# Designing a minibinder for a bacterial universal stress protein

The target is a bacterial universal stress protein: MSRFKKILATTDLSPESFSAVSFAGHLAREQGGKLSVLHVPHSTSLVYTDFAPPIDMINIDAAIEKAARERLEKWVKRHLHELKDVEVIVRPGITHETICEVASEIDADLIVMATHGRKGLGHLVLGSVTERVLRDAPCPVLVIKPPKPVVESSPA

The starting minibinder: MSKKIRFKEISRPNAKVVAVILDGEEQIPVLAVNPKGKDKPDEDDIKDLEEVIEFLYEYRESEDQ

Predicted starting complex, target first:
């Protein structure tokens, strides 16, 4: 019934974002659709207090990206094993731009992301990444509030 | 189970956004609809969004077991 066949879920690897990914997986299964899961890792910043040269920033960034991919792939295998062909995408870049780029590249029908869940002063507070995605996204965006916090006991 | 779903347009300076507002003070799912080439969602967009929100509520009830 729903047109949402190609779903892009985003995660910063936090429990809040994983709850949104779990729901996106449920939705993809119910729609007979495809799920792609995107993480945009932070790049290390060069911080100069004097004229010290960069040391191994490329190697550090590559290690961070590899660890993030391994963690996300493990999480997907553990929690989304009912879905076939879940695509895991780890792509460095500016977070909101990268989300919108990937959504266009895969021709996503829906982006699913979590809000930070903070109470505002009687109004909705979405966070800067979410606000920018809402403005620029090439498709509808579902922003969900995570459920009440649960202590995660996953080994790392 | 008998939660009420209401749709409210929220105008933002540089975006066309439709938020889903649930009755209650603790949770407001936000759904932004940026229909390709549209200023506002149409009836089919709204119907699809209602189905997704119903799935979200059913999904969260099953987690409460």
């Amino acid at each position: 019934m729903s047109r949402f066949k190609k779903i892009l879920a985003t995660t910063d690897l936090s429990p809040e974002s994983f709850s949104a990914v779990s729901f996106a997986g449920h939705l993809a299964r119910e729609q007979g659709g495809k799920l792609s899961v995107l993480h945009v890792p932070h790049s290390t910043s060069l911080v100069y207090t004097d004229f010290a040269p960069p040391i191994d920033m490329i190697n550090i960034d590559a290690a961070i990206e590899k660890a993030a991919r391994e963690r996300l792939e493990k999480w997907v295998k553990r929690h989304l094993h009912e879905l076939k062909d879940v695509e895991v995408i780890v792509r460095p870049g500016i977070t909101h731009e990268t989300i919108c780029e990937v959504a266009s590249e895969i021709d996503a029908d829906l982006i699913v992301m979590a809000t930070h869940g903070r109470k505002g002063l009687g109004h909705l507070v979405l966070g800067s990444v979410t606000e920018r995605v809402l403005r620029d996204a090439p498709c509808p965006v579902l922003v969900i509030k995570p459920p009440k916090p649960v202590v995660e006991s996953s080994p790392a | 189970m008998s939660k009420k779903i209401r749709f409210k347009e929220i105008s933002r300076p540089n975006a066309k956004v439709v938020a889903v507002i649930l009755d209650g003070e603790e949770q407001i799912p936000v759904l932004a609809v940026n229909p390709k080439g549209k200023d506002k969602p149409d009836e089919d967009d709204i119907k699809d969004l209602e189905e997704v929100i119903e799935f979200l509520y059913e999904y969260r009830e099953s987690e409460d077991q």

All structures and binding effects here are computed predictions, not experimental findings.

## The third strand and its surroundings

Round 1 makes N34S in a binder loop, where the asparagine hydrogen-bonds to the backbone of target A137. Predicted binding is flat against the starting design, which remains the working design. The serine only grazes A137, so that bond seems to matter little here.

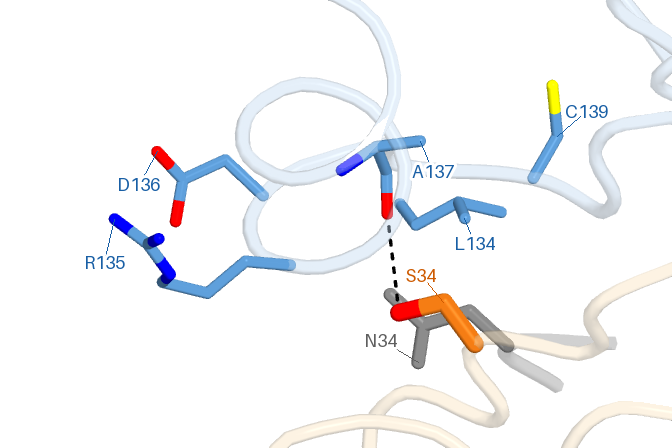
N34S near target R135 and A137, with the old side chain gray, the new one orange and target residues blue. These views use one predicted model apiece and draw its polar contacts as dashes; the text goes by what most predictions agree on, which may be fewer bonds.

Round 2 is Q27V+V30L+L49S. On the binder's third strand, Q27 lies against target K145, and V30 pairs its backbone with target V143 while contacting L124 and L126. L49, in the helix, just reaches target F4. Predicted affinity falls below that of the working design, and the set is dropped. No reliable pose emerges, so the contacts offer no explanation.

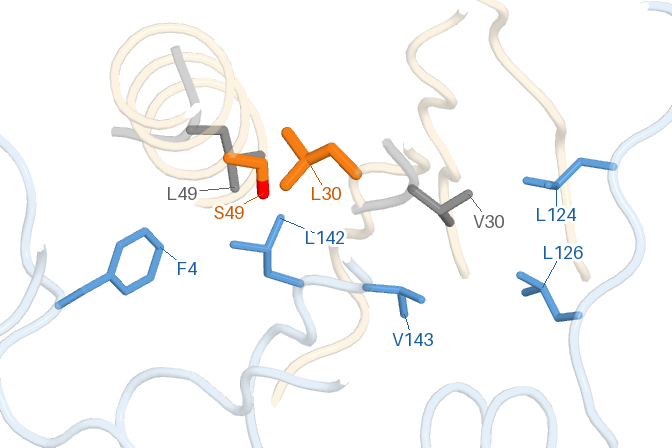
V30L and L49S with target F4, L124, L126 and V143.

Round 3 tries V30L+L31I+F55I. Beside V30, binder L31 rests on target V141 and L142, while F55 covers target F23, L27 and E30. The result is predicted to bind more strongly and becomes the working design. L30 now meets target L142, I31 reaches L126, L134 and V143, and I55 keeps the phenylalanine's partners. Better hydrophobic packing may outweigh the hydrogen bonds lost at binder A32 and N34, though no single change can be credited.

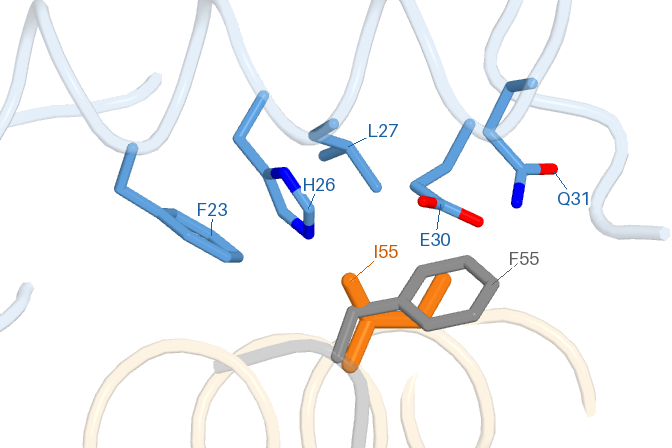
F55I with target F23, L27 and E30.

Round 4 is I31G+Y59A. Binder I31 sits against target L126, L134 and V143, and Y59 against target S22, F23 and H26. After these changes the binder is predicted to bind more loosely, so neither is kept. The complex has no dependable pose. Stripping large side chains from both strand and helix plausibly removes too much buried surface.

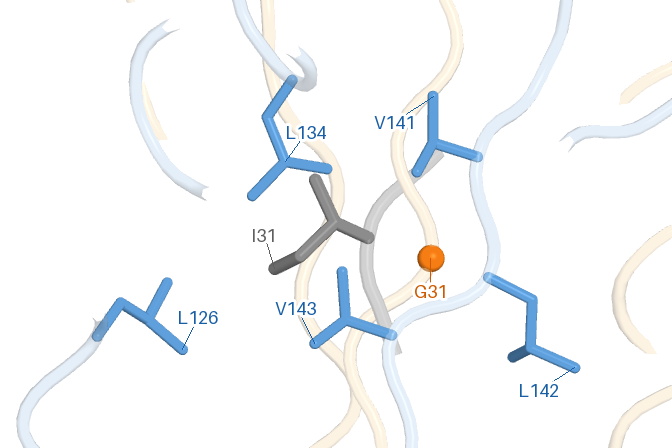
I31G with target L126, L134 and V143.

## The start of the helix and the loop before it

Round 5 combines Q27V+A32G+D45L. Binder Q27 and A32 only brush target K145 and V141, respectively, and D45 forms a salt bridge with target R3. Modelled binding is enhanced, and all three changes carry forward. The pose shifts: G32 pairs its backbone with target V141, L45 lies across target R3, F4 and P140, and V27 grazes target L124. Closer strand pairing and a leucine on that largely nonpolar patch could each contribute.

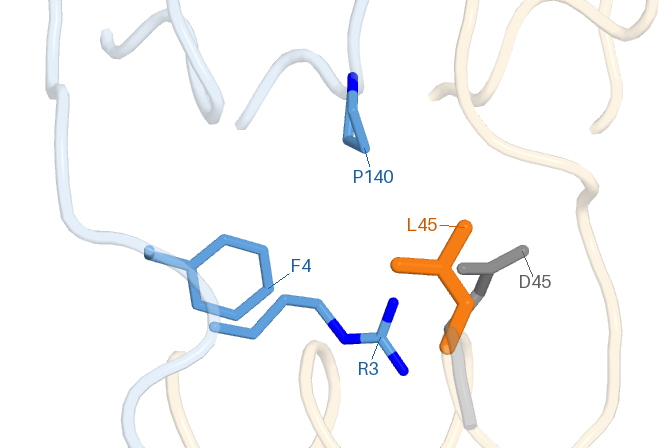
D45L with target R3, F4 and P140.

Round 6 returns to N34S, with the asparagine now touching target R135 and bonded to the backbone of R135 and A137. Predicted binding is about flat, and N34 stays. Serine retains the R135 bond. Binder K38 loses polar contacts while I28 gains packing, and these may roughly cancel.

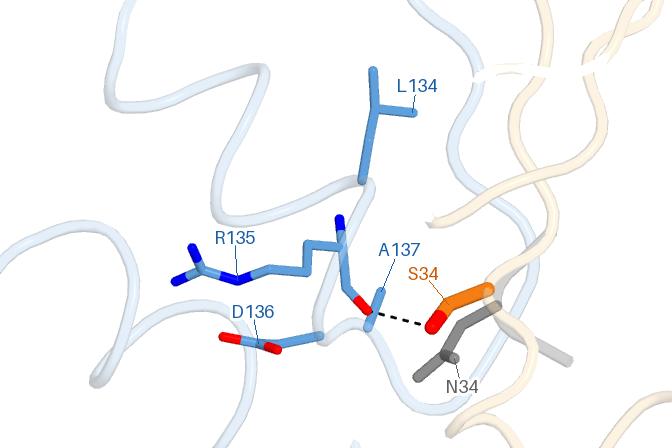
N34S with target L134 through A137.

Round 7 is K38I+L45A. Binder K38 forms salt bridges with target D107 and D109 and hydrogen bonds to the backbone of D107, A108 and P138; L45 covers target R3, F4 and P140. Computed affinity stands below that of the working design, which is retained. I38 finds no lasting partner, and A45 hardly reaches R3 and F4. Lost charge pairing, lost packing or both could be responsible.

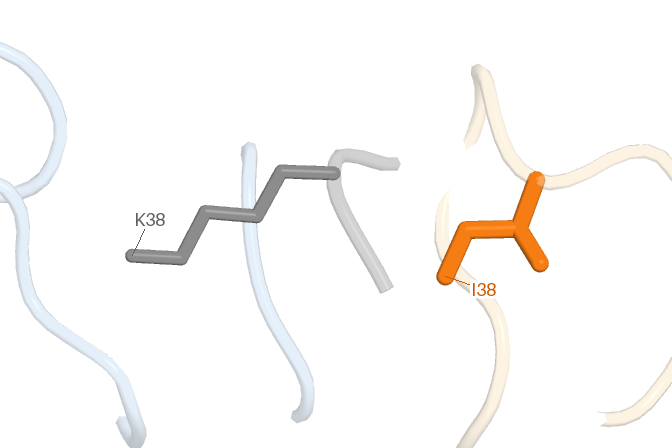
K38I, with the old binder overlaid on the new pose and no target residue near enough to draw.

## Along the paired strand

Round 8 makes A15V+P29A. In a binder loop, A15 skims target L134 and R135; on the strand, P29 rests on target I144. The pair is predicted to be stronger than the working design and is adopted. V15 packs against L134 and R135, A29 touches the target only lightly, and binder I28 gains a backbone hydrogen bond to target K145. Proline fits poorly in a regular strand, so its removal may extend the pairing, though the valine could matter as much.

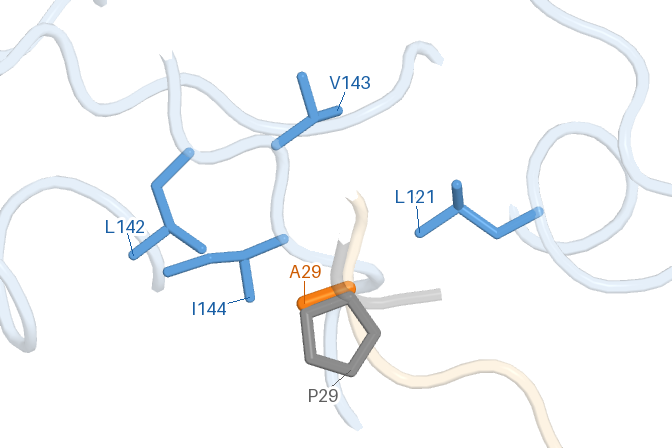
P29A with target L142, V143 and I144.

Round 9 tests G32V, where the binder's glycine pairs with the backbone of target V141. The binder is expected to bind more loosely, so glycine stays. Valine keeps the pairing and adds contact with target L134, but binder N34 loses its hydrogen bonds and V33 leaves target P140. The branched side chain probably pushes this end of the strand away.

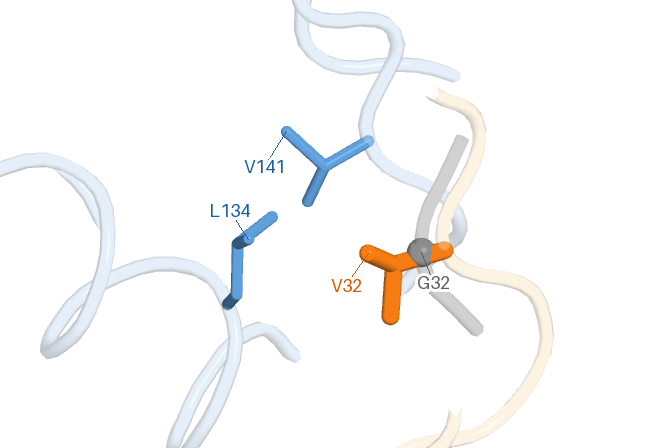
G32V with target L134 and V141.

Round 10 is V33M, replacing a binder valine that sits on target P140. Predicted binding is enhanced, and M33 joins the working design. The methionine makes no persistent target contact, although binder K38 gains packing against target D109. The contacts do not really explain this gain.

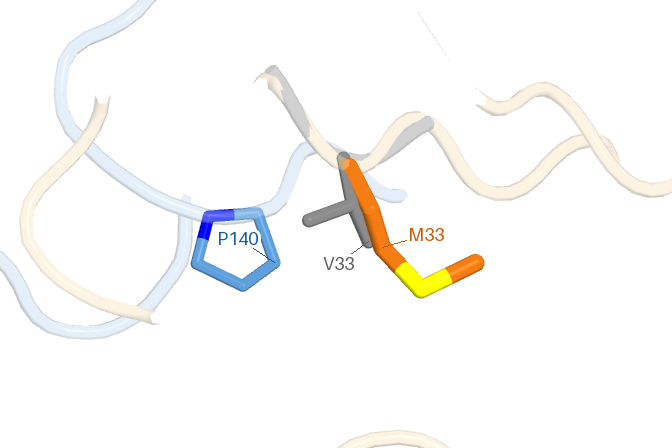
V33M with target P140.

Round 11 brings V27A+G32I+R60H. Binder V27 grazes target L124 and K145, G32 pairs with target V141, and R60 hydrogen-bonds to the backbone of target K145. Predicted binding is sharply down, and the set is discarded. A27 still brushes K145, I32 loses the pairing and H60 has no stable partner. The salt bridge from binder R12 to target E131 also goes. Crowding at position 32 would agree with round 9, but the other changes may share the cost.

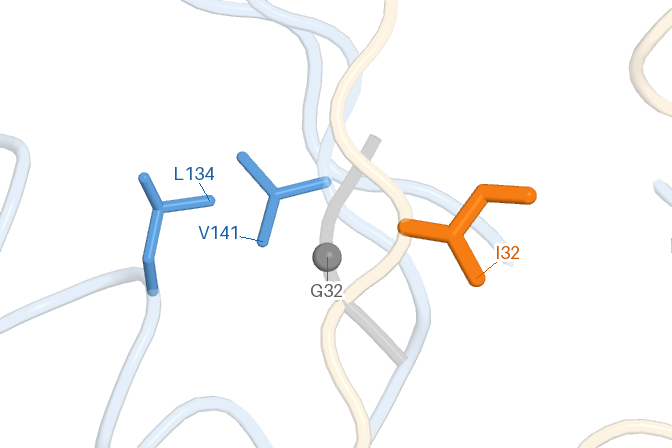
G32I with target L134 and V141.

## The helix face

Round 12 makes L49S alone; the binder's leucine now lies against target F4 and P140. Predicted affinity drops below that of the working design, so L49 remains. Serine scarcely reaches F4, and contacts gained elsewhere do not compensate. A small polar side chain presumably leaves this hydrophobic patch poorly covered.

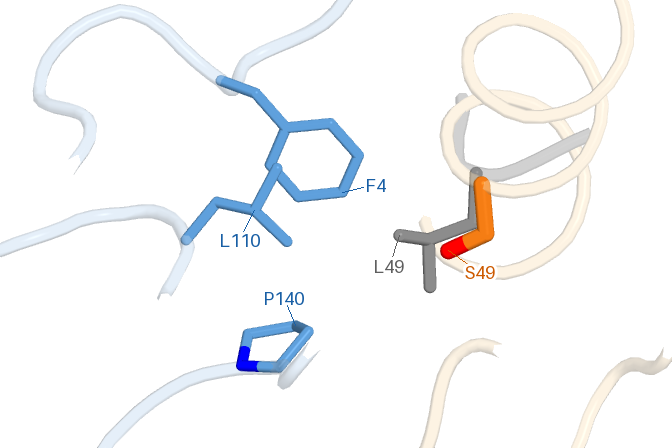
L49S with target F4, L110 and P140.

Round 13 is L30V+L49Y+L56I. Binder L30 contacts target L124 and L126 and pairs with V143, L49 covers target F4 and P140, and L56 sits on target F23 and I144. This version is predicted to be far weaker and is set aside. V30 loses L126, Y49 keeps the leucine's partners, and I56 trades I144 for L142. Binder K38 also loses hydrogen bonds to target D107 and A108, suggesting that the altered shapes unsettle the loop.

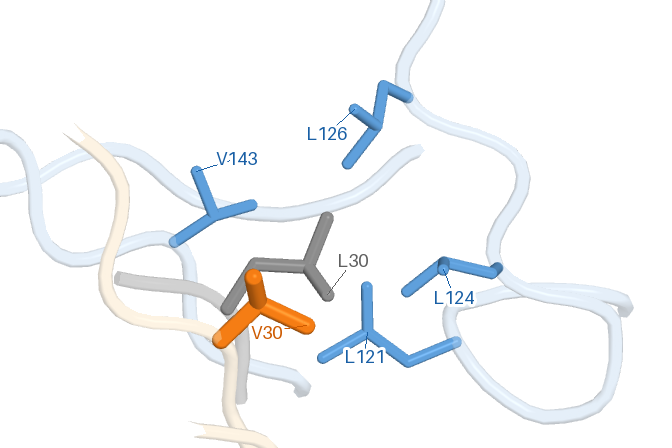
L30V with target L124, L126 and V143.

## The loop facing target D107 to P140

Round 14 combines K38M+D48S+L56M. Binder K38 engages target D107 to D109 and P138, D48 lies on target R3 and F4 with a salt bridge to R3, and L56 contacts target F23 and I144. The binder is predicted to bind much more loosely, and nothing is kept. M38 moves onto target C139 and P140, while S48 and M56 preserve their packing. The salt bridges from binder positions 38, 39 and 48 vanish, making lost charge pairing a likely cause.

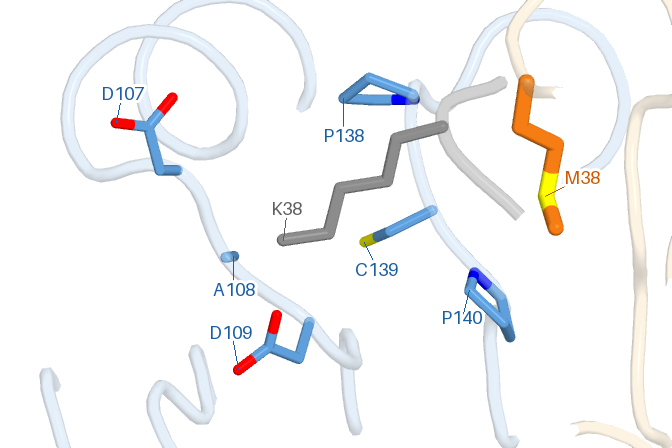
K38M with target D107, D109, C139 and P140.

Round 15 tries M1S+K38I+E63L. Binder M1 and E63 have no regular target partners, whereas K38 bridges to target D107 and D109. Computed binding is reduced, leaving the working design unchanged. S1 stays uninvolved, L63 meets target P147, and I38 settles on target C139 and P140. Nonpolar contact again seems a poor substitute for a lysine beside these aspartates.

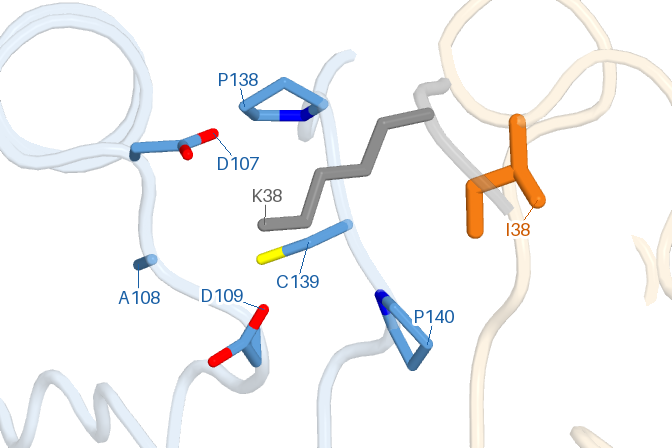
K38I with target D107, D109, C139 and P140.

Round 16 is G37V+L49S. Binder G37 skims target A137 and P138, and L49 covers target F4 and P140. Predicted binding is down, and both changes are dropped. V37 presses on P138, S49 loses steady contact, and binder K38 gives up its bonds to target D107. Since L49S was already costly alone, the valine's share is unclear.

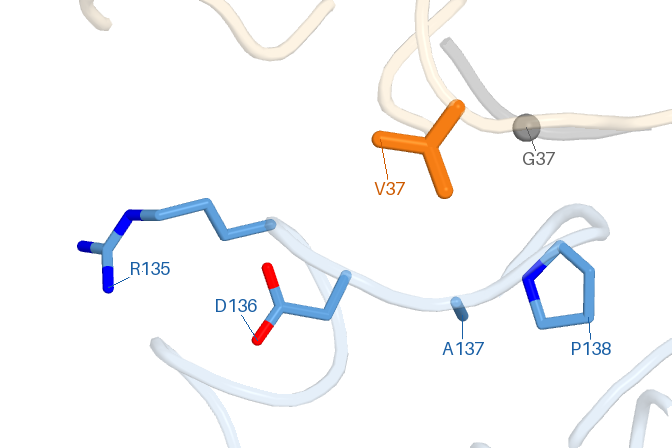
G37V with target A137 and P138, the old binder overlaid on the new pose.

Round 17 makes V17Y+N34S. V17, on the binder's second strand, makes no consistent target contact; N34 bonds to the backbone of target R135 and A137. Expected affinity stands below that of the working design, which is retained. Y17 also stays off the target, S34 keeps the R135 bond and touches target D136, and binder K38 loses its bridge to target D109. N34S was about neutral earlier, so the tyrosine may act through the binder's own fold, or the serine may suit this later design less well.

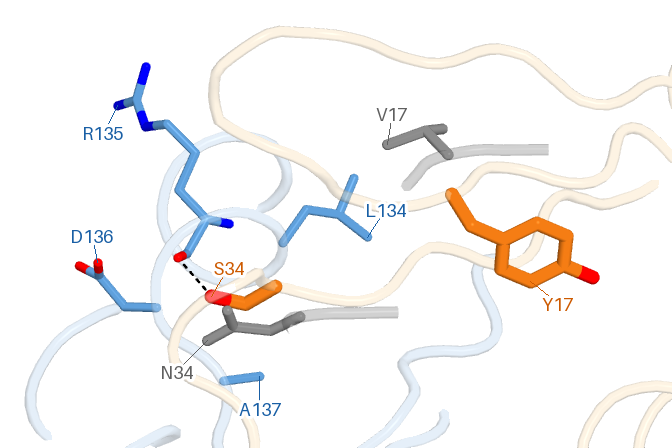
V17Y and N34S with target L134 through A137.

Round 18 tests G37V alone, at the binder glycine that brushes target A137 and P138. It is predicted to be weaker than the working design, so glycine stays. Valine gains packing on target P138 and C139, but binder K38 loses its hydrogen bonds to target D107 and A108. The loop probably needs glycine's small size or backbone freedom to place the lysine.

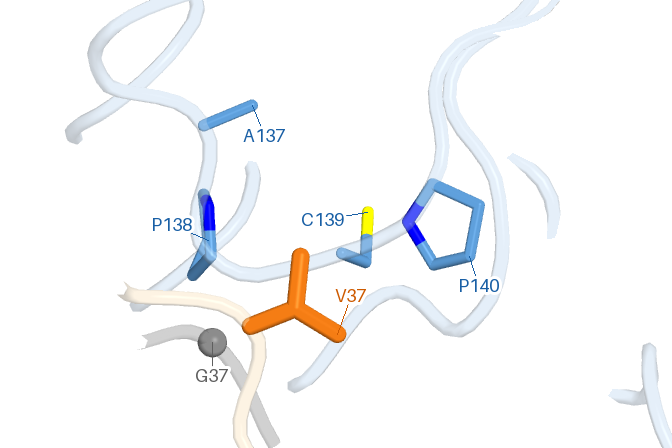
G37V with target A137 through P140.

## What the target asks of a binder

The best design comes from round 10, carries A15V+Q27V+P29A+V30L+L31I+A32G+V33M+D45L+F55I, and is predicted to bind far better than the start, with a confidently modelled interface.

Its sequence: MSKKIRFKEISRPNVKVVAVILDGEEVIALIGMNPKGKDKPDEDLIKDLEEVIEILYEYRESEDQ

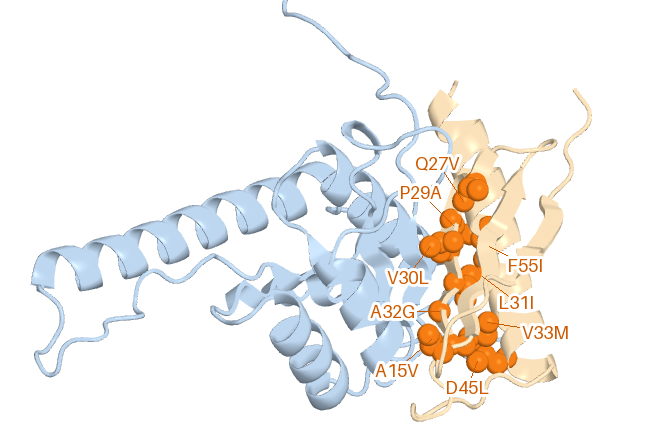
The final complex, with the target pale blue, the binder pale orange and side chains changed from the start as orange spheres.

The predictions favor a strand that pairs with the target's edge, with binder I28, L30 and G32 bonding to the backbone of target K145, V143 and V141. Leucine at 30 covers target L124 and L126, and position 32 does best small. Nearby, binder V15 rests on target R135 and R12 pairs with target E131.

They also favor a hydrophobic helix face: binder L45 and L49 over target F4 and P140, V52, I55 and L56 around target F23, and Y59 against target S22, F23 and H26. Charges flank this face, with binder D39 and D48 meeting target R3, and K38 meeting target D107 and D109. Every design lacking that lysine fares worse in prediction, though each carries other changes too.

The changes to avoid, on these predictions, are branched side chains at binder positions 32 and 37, serine at 49, and nonpolar replacements for K38. Extra packing appears to be a poor trade when it displaces the loop's hydrogen bonds.